# Fitting an antibody to a helical site on a DUF2007 protein

A surface that mixes hydrocarbon with charge poses two problems at once: a binder must cover the nonpolar groups, and it must compensate the charged ones for any water it displaces. The helical site on the target, a DUF2007 domain-containing protein from Polaribacter, was such a surface.

Target sequence: MNETYTKVFTDNAILVNRLYSLLSEAGIDARISDRVESARLGGFGVPVNSVELFIFKKDVEKAEPIIAAYKLEINS

Starting antibody Fv: VH: QVQLVQSGAEVKKPGASVKVSCKGSGYTSKLYLWHWVRQAPGQRLEWIGEIFVVIAQTKYNQKFKGRVTLTVDISASTAYMELSSLRSEDTAVYYCARDNFGQFFLRTLAIWGQGTLVTVSS VL: DVVMTQSPLSLPVTPGEPASISCRSSQSLVDSNGNNYLNWYLQKPGQSPQLLIYGASNRASGVPDRFSGSGSGTDFTLKISRVEAEDVGVYYCMQNLQRPFTFGQGTKVEIK

Modelled complex:
């Protein structure tokens, strides 16, 4: 239950890796899923913002202020 | 170009406290990490601590545990370091440093203030 | 605490010649993703430190390409391919993997 990953962010690799670093600073373990490699191996075209970031459900509350501030700043 | 401007030099007696300010120009993000570093005369640089503003997380060098407090006033774009129970060994130049938003790695200490000399003498 | 050891501690150079500074850590600075947590700074006379290299090998914005960093794990090197007069000062390595973050002793580079 609390060891279940949930997706919290999807974008290009640069933006996903920046958020990964911010979450790591807060002690939050995250996983990056690079759908570009999977889609390339499967022979399909790839959407521009297809890199996904996952964290454990137990960390969602701690991560929320970081993710919210991040989304606000990259869209401004 | 981002600048960090620190408060002026201080002369203190042993046992007193000092609070050094560090004001950033331009936009101040909650996502910034602010660091404080000092350099005693003729000595290497020494990391004091950091504050990750968005979650109010502070981490201190255990050498200073119990004597140092870091805060940030976002609306004023100003970080503060307060060091209490001053000793002669605390005589040093105190620097603030900040990471740049948008780099791949954090804790780069990319931007530094000009330094604040704190002299502790009896 | 991770101990950072620089050599040499004093490096007199002739302008136009290369310079090389070594930094060794008491523990590995590489994480599970292969990133090295080692920065280099220059403190010019009377100035605050300035970032030169982060992540062992990445030049900071505005740093000339005559500066390069290399190494991994516990052994790192900063190279200046052709020293200029403006490059004088004290060079520090810093590890930022484990708190407290720690600096080397410094290497004073000066024109001979």

HC and LC denote the antibody's heavy and light chains, each numbered sequentially. However reasonable they seem, the structures and binding effects described here were computed, never measured.

In the starting model, HC loops covered a nonpolar patch around target Leu22, Ile66 and Tyr70, while polar side chains met target Glu25 and Glu73. Each step made one change to the running best and was compared with it.

## Step 1: HC Lys30Ile

HC Lys30, in CDR-H1, only grazed target Glu73. With isoleucine in its place, the design was predicted to bind better and became the running best. The new side chain rested against target Ala69, although HC Phe101 lost contact with target Tyr70. A compact hydrocarbon probably suited the alanine methyl group better than a flexible, charged chain did.

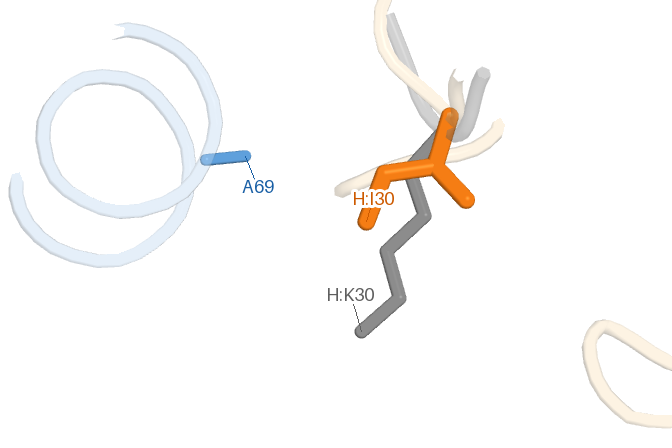
HC Lys30Ile beside target Ala69, with the old side chain in gray, the new one in orange and the target in blue. In every panel, a dashed line is a polar contact in that particular model; the text goes by what most predictions agree on, which may be fewer bonds.

## Step 2: HC Ile55Tyr

Tyrosine replaced HC Ile55, a CDR-H2 residue lying against target Ala26 and Ile66. The variant ranked far lower and was set aside. It could not be placed reliably on the target, so its contacts were uncertain, but the aromatic ring may have been too bulky for the space.

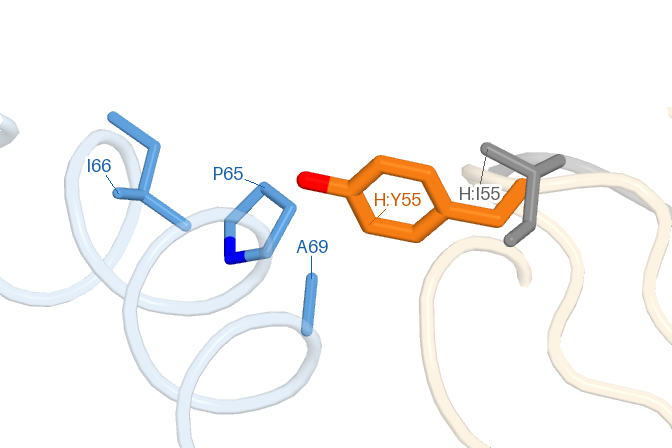
HC Ile55Tyr with target Pro65, Ile66 and Ala69.

## Step 3: HC Leu33Asn

HC Leu33, in CDR-H1, made only glancing contact with target Glu25. Changing it to asparagine was predicted to diminish binding, and leucine stayed. Asparagine was just as marginal a partner for the glutamate, while HC Phe101 gained contact with target Leu22. These contacts did not explain the loss; perhaps leucine helped support the neighboring loops.

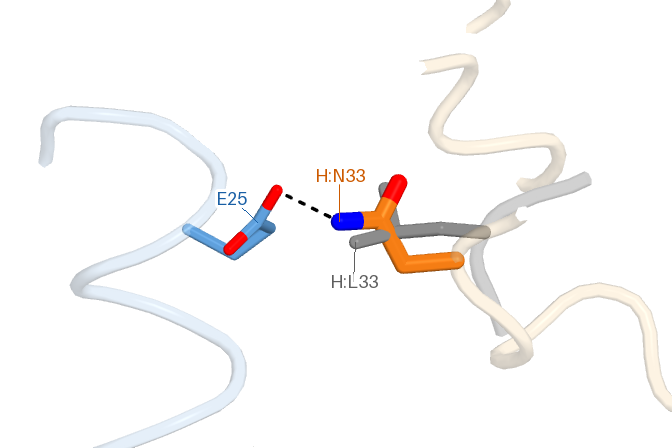
HC Leu33Asn with target Glu25.

## Step 4: HC Gly102Leu

In CDR-H3, HC Gly102 brushed target Arg18 and was changed to leucine. The design ranked about the same, so the change was not kept. Leucine found no lasting contact with the target, which suggested that the added hydrocarbon had nothing to cover.

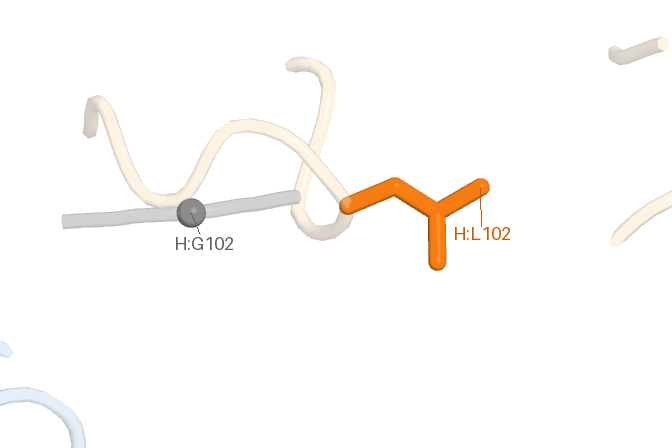
HC Gly102Leu, with no target residue near enough to be drawn.

## Step 5: HC Leu106Thr

HC Leu106, in CDR-H3, lay across target Ser21, Leu22 and Glu25. Threonine left predicted binding essentially unchanged and was not adopted. It touched the same residues and added a hydrogen bond to target Glu25, while HC Phe52 gained contact with target Ile66. The new interactions may simply have offset the smaller nonpolar surface.

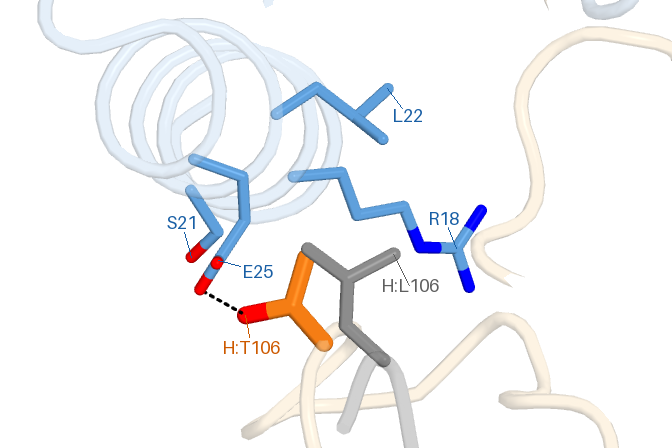
HC Leu106Thr with target Arg18, Ser21, Leu22 and Glu25.

## Step 6: HC Gln103Asp

Aspartate replaced HC Gln103, a CDR-H3 residue without a persistent target contact. This variant was predicted to bind worse and was dropped. Aspartate had no steady partner either, leaving the cause unclear. Its negative charge could have altered the loop's shape or been unfavorable near the site's glutamates.

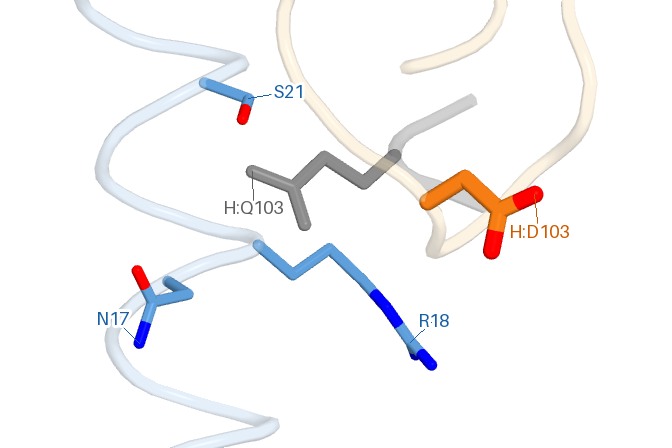
HC Gln103Asp with target Asn17, Arg18 and Ser21.

## Step 7: HC Val54Tyr

HC Val54, in CDR-H2, nestled against target Pro65 and Ile66. Tyrosine here was predicted to diminish binding sharply, so valine remained. No dependable bound arrangement emerged. A large ring with a polar tip probably fitted poorly where a small hydrocarbon had met the helix.

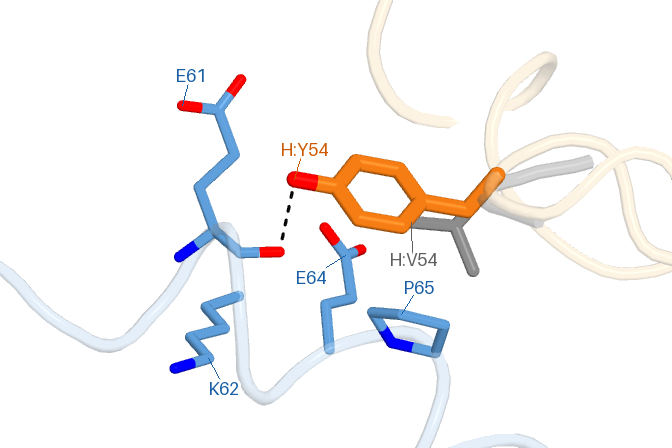
HC Val54Tyr with target Glu61, Lys62, Glu64 and Pro65.

## Step 8: HC Ile55Leu

HC Ile55, in contact with target Ala26 and Ile66, was exchanged for its isomer leucine. The result ranked lower and was discarded. Leucine kept both partners and also reached target Lys62. Since the isomers differ only in branching, shape probably mattered, and touching more residues did not guarantee a better fit.

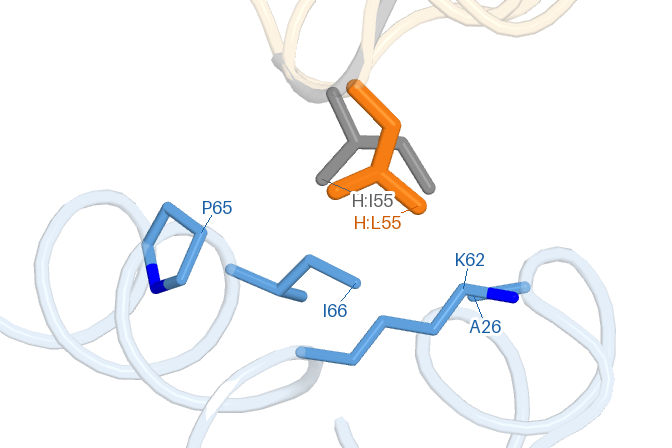
HC Ile55Leu with target Ala26, Lys62, Pro65 and Ile66.

## Step 9: HC Val54Thr

Threonine put a hydroxyl in place of one methyl group of HC Val54, the neighbor of target Pro65 and Ile66. The design was predicted to bind far worse and was not kept. Its position on the target was uncertain. Threonine is close to valine in size, so bulk could not explain both this result and that of tyrosine. The position more likely needed a side chain both small and nonpolar.

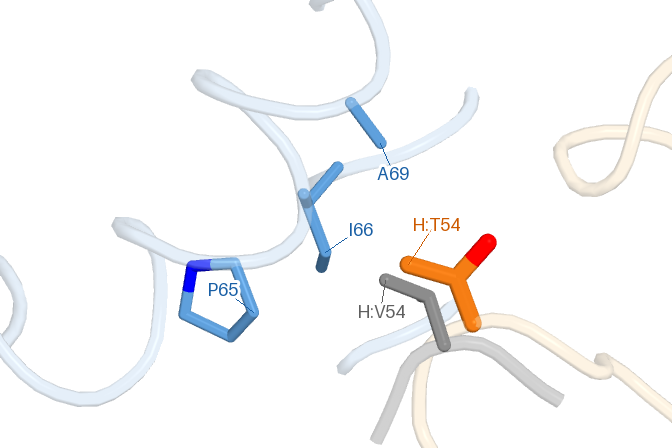
HC Val54Thr with target Pro65, Ile66 and Ala69.

## Step 10: HC Ser29Arg

HC Ser29, in CDR-H1, formed a hydrogen bond with target Glu73. An arginine variant ranked roughly level with the running best, which kept its serine. Arginine lay along the glutamate and formed a salt bridge with it. The cost of desolvating the charges and ordering a long side chain may have canceled the attraction.

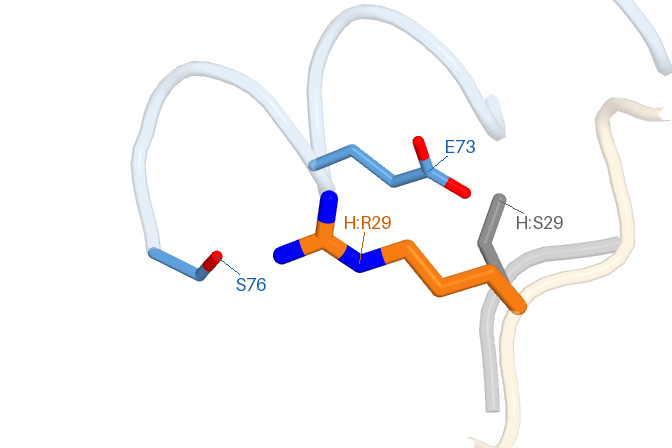
HC Ser29Arg with target Glu73 and Ser76.

## Step 11: HC Gln57Leu

HC Gln57, in CDR-H2, made hydrogen bonds to the backbone of target Glu25 and to target Lys62. With leucine there, the design ranked far lower and was rejected. The modelled complex was too uncertain to interpret. A leucine side chain cannot form hydrogen bonds, however, so losing those of the amide was a likely cause.

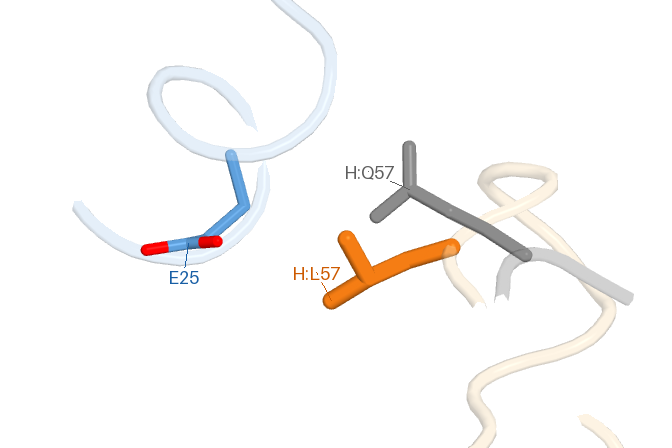
HC Gln57Leu with target Glu25.

## Step 12: HC Gln57Tyr

The same HC glutamine, linking target Lys62 and the Glu25 backbone, was changed to tyrosine. This was predicted to diminish binding greatly, and glutamine was retained. Again there was no trustworthy placement. Tyrosine can form hydrogen bonds, but a hydroxyl on a rigid ring probably could not reproduce the reach and geometry of the amide.

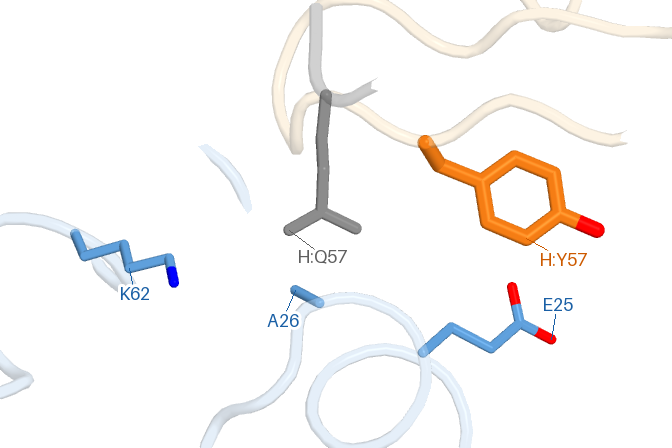
HC Gln57Tyr with target Glu25, Ala26 and Lys62.

## Step 13: HC Ile55Val

Valine shortened HC Ile55 by one carbon where it met target Ala26 and Ile66. The variant was predicted to bind worse and went no further. Valine still touched target Ile66 but no longer reached Ala26. Branching like that of isoleucine was apparently insufficient without its length.

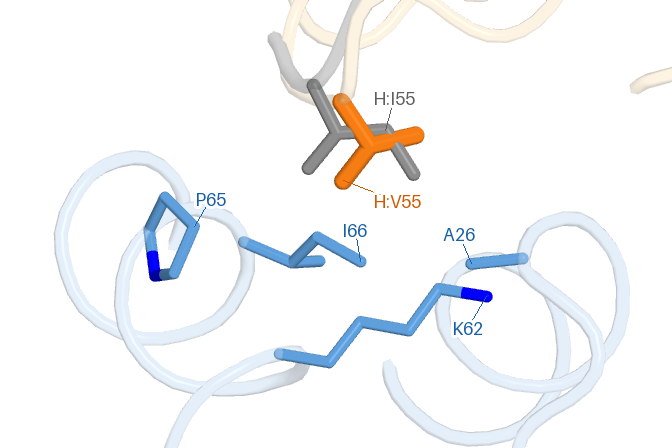
HC Ile55Val with target Ala26, Lys62, Pro65 and Ile66.

## Step 14: HC Arg107Tyr

HC Arg107, in CDR-H3, lay against target Glu25 and formed a salt bridge with it. The tyrosine variant ranked lower, so arginine stayed. Tyrosine preserved the packing and offered the glutamate a hydrogen bond, while HC Leu106 lost contact with target Ser21. A neutral hydroxyl was probably a poorer partner for this carboxylate than a positive charge.

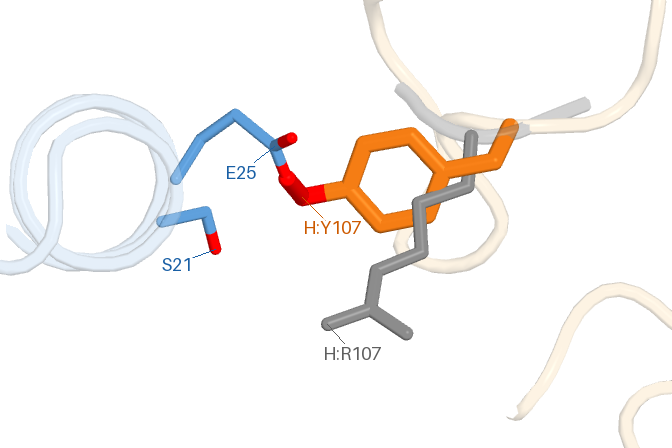
HC Arg107Tyr with target Ser21 and Glu25.

## Step 15: HC Trp34Met

HC Trp34, in CDR-H1, had no stable contact with the target. Its replacement by methionine was predicted to boost binding, and the change joined HC Ile30 in the running best. Methionine did not engage the target either, so contacts offered no explanation. This position usually faces into the antibody domain, where a smaller, more flexible residue may have let the loop settle more favorably.

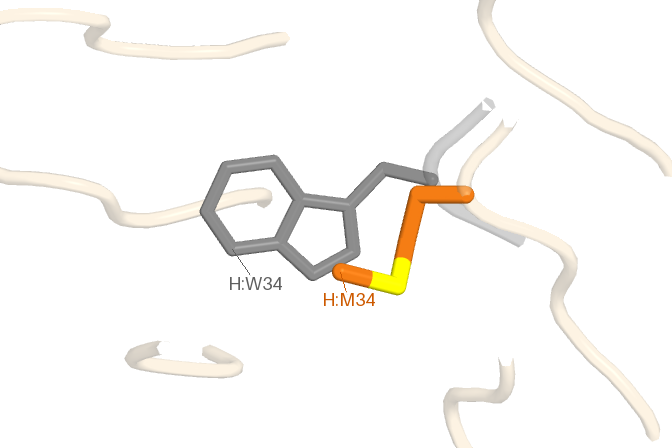
HC Trp34Met, with no target residue near enough to be drawn.

## Step 16: HC Arg107Tyr alongside Met34

Tyrosine again replaced HC Arg107, the salt-bridge partner of target Glu25, now in the design carrying HC Met34. It was predicted to bind worse and was dropped. Tyrosine touched and hydrogen-bonded to the glutamate as before. HC Lys59 gained a salt bridge to that residue, but HC Leu106 lost contact with target Ser21 and Leu22. A charge supplied from elsewhere apparently could not make up for the arginine and the packing beside it.

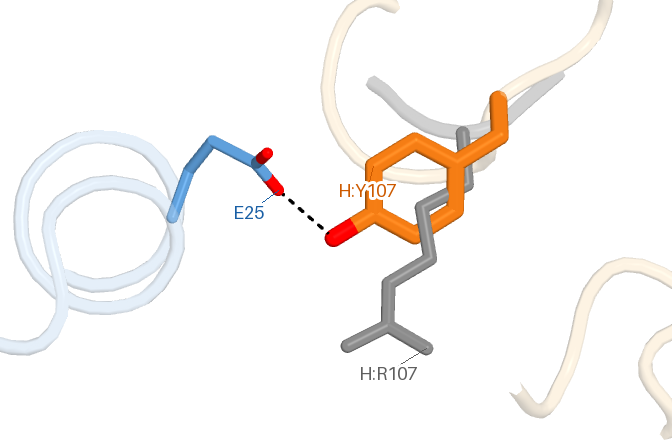
HC Arg107Tyr with target Glu25.

## Step 17: HC Glu50Arg

HC Glu50, in CDR-H2, held a negative charge close to that of target Glu25. Reversing it with arginine made little difference to predicted binding, and the running best stood. Arginine formed a salt bridge with target Glu25 and a hydrogen bond to its backbone. Meanwhile, HC Gln57 traded its bonds to that backbone and target Lys62 for one to the backbone of target Ala26, and HC Leu106 lost target Ser21. The local gain was probably spent in disturbing the neighbors.

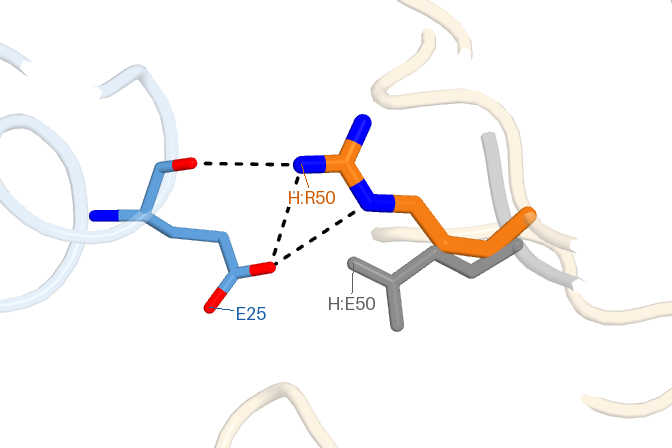
HC Glu50Arg with target Glu25.

## Step 18: HC Ile55Met

In the running best, HC Ile55 now touched target Ala26, Pro65 and Ile66. With methionine there, the design ranked lower and was not kept. Methionine contacted target Lys62 instead of Pro65, and HC Gln57 lost its hydrogen bond to that lysine. As with tyrosine, leucine and valine, the likely fault was a poorer match of shape.

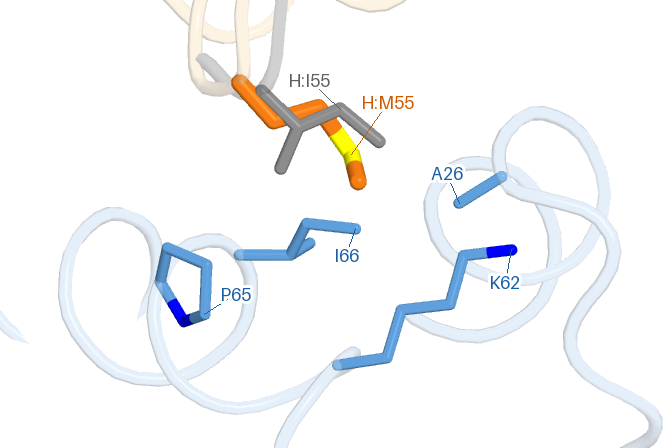
HC Ile55Met with target Ala26, Lys62, Pro65 and Ile66.

## HC Lys30Ile with HC Trp34Met

The best design overall carried HC Lys30Ile and HC Trp34Met. It was predicted to bind far better than the start, and its interface was modelled with confidence.

Final sequences: VH: QVQLVQSGAEVKKPGASVKVSCKGSGYTSILYLMHWVRQAPGQRLEWIGEIFVVIAQTKYNQKFKGRVTLTVDISASTAYMELSSLRSEDTAVYYCARDNFGQFFLRTLAIWGQGTLVTVSS VL: DVVMTQSPLSLPVTPGEPASISCRSSQSLVDSNGNNYLNWYLQKPGQSPQLLIYGASNRASGVPDRFSGSGSGTDFTLKISRVEAEDVGVYYCMQNLQRPFTFGQGTKVEIK

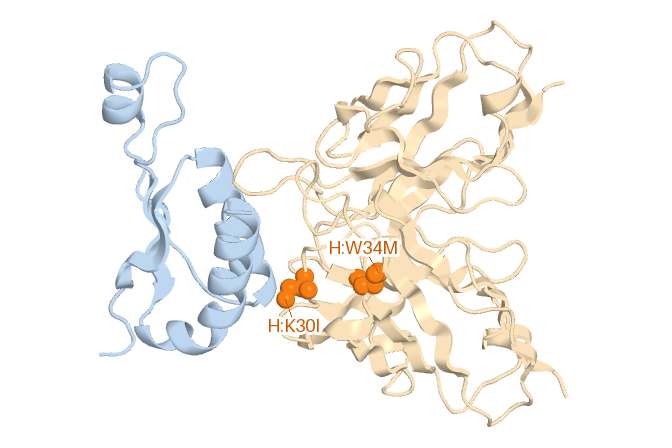
The whole final complex, with the target in pale blue, the binder in pale orange and the changed side chains, HC Ile30 and Met34, as orange spheres.

## What this target wants from a binder

The predictions favored closely fitted hydrocarbon over the nonpolar patch: a small valine at HC 54 against target Pro65 and Ile66, isoleucine at HC 55 spanning those residues and Ala26, and isoleucine over lysine at HC 30 beside target Ala69. HC Leu31 and Phe52 covered target Leu22 and its neighbors, but were never varied.

Around target Glu25, they favored glutamine at HC 57, bonding to its backbone and to target Lys62, and arginine at HC 107, pairing with its charge. LC Arg99, also unvaried, formed another salt bridge to that glutamate. Positions with little or no contact mattered too, with leucine preferred to asparagine at HC 33 and methionine to tryptophan at HC 34.

The changes most strongly disfavored were tyrosine at HC 54 or 55, a hydroxyl at HC 54, and loss of the amide at HC 57. Reshaping the aliphatic side chain at HC 55, or placing aspartate at HC 103 or tyrosine at HC 107, also carried a predicted cost. New hydrogen bonds or salt bridges from HC 29, 50 and 106 brought no clear gain, so the predictions favored preserving the fit over simply adding polar contacts.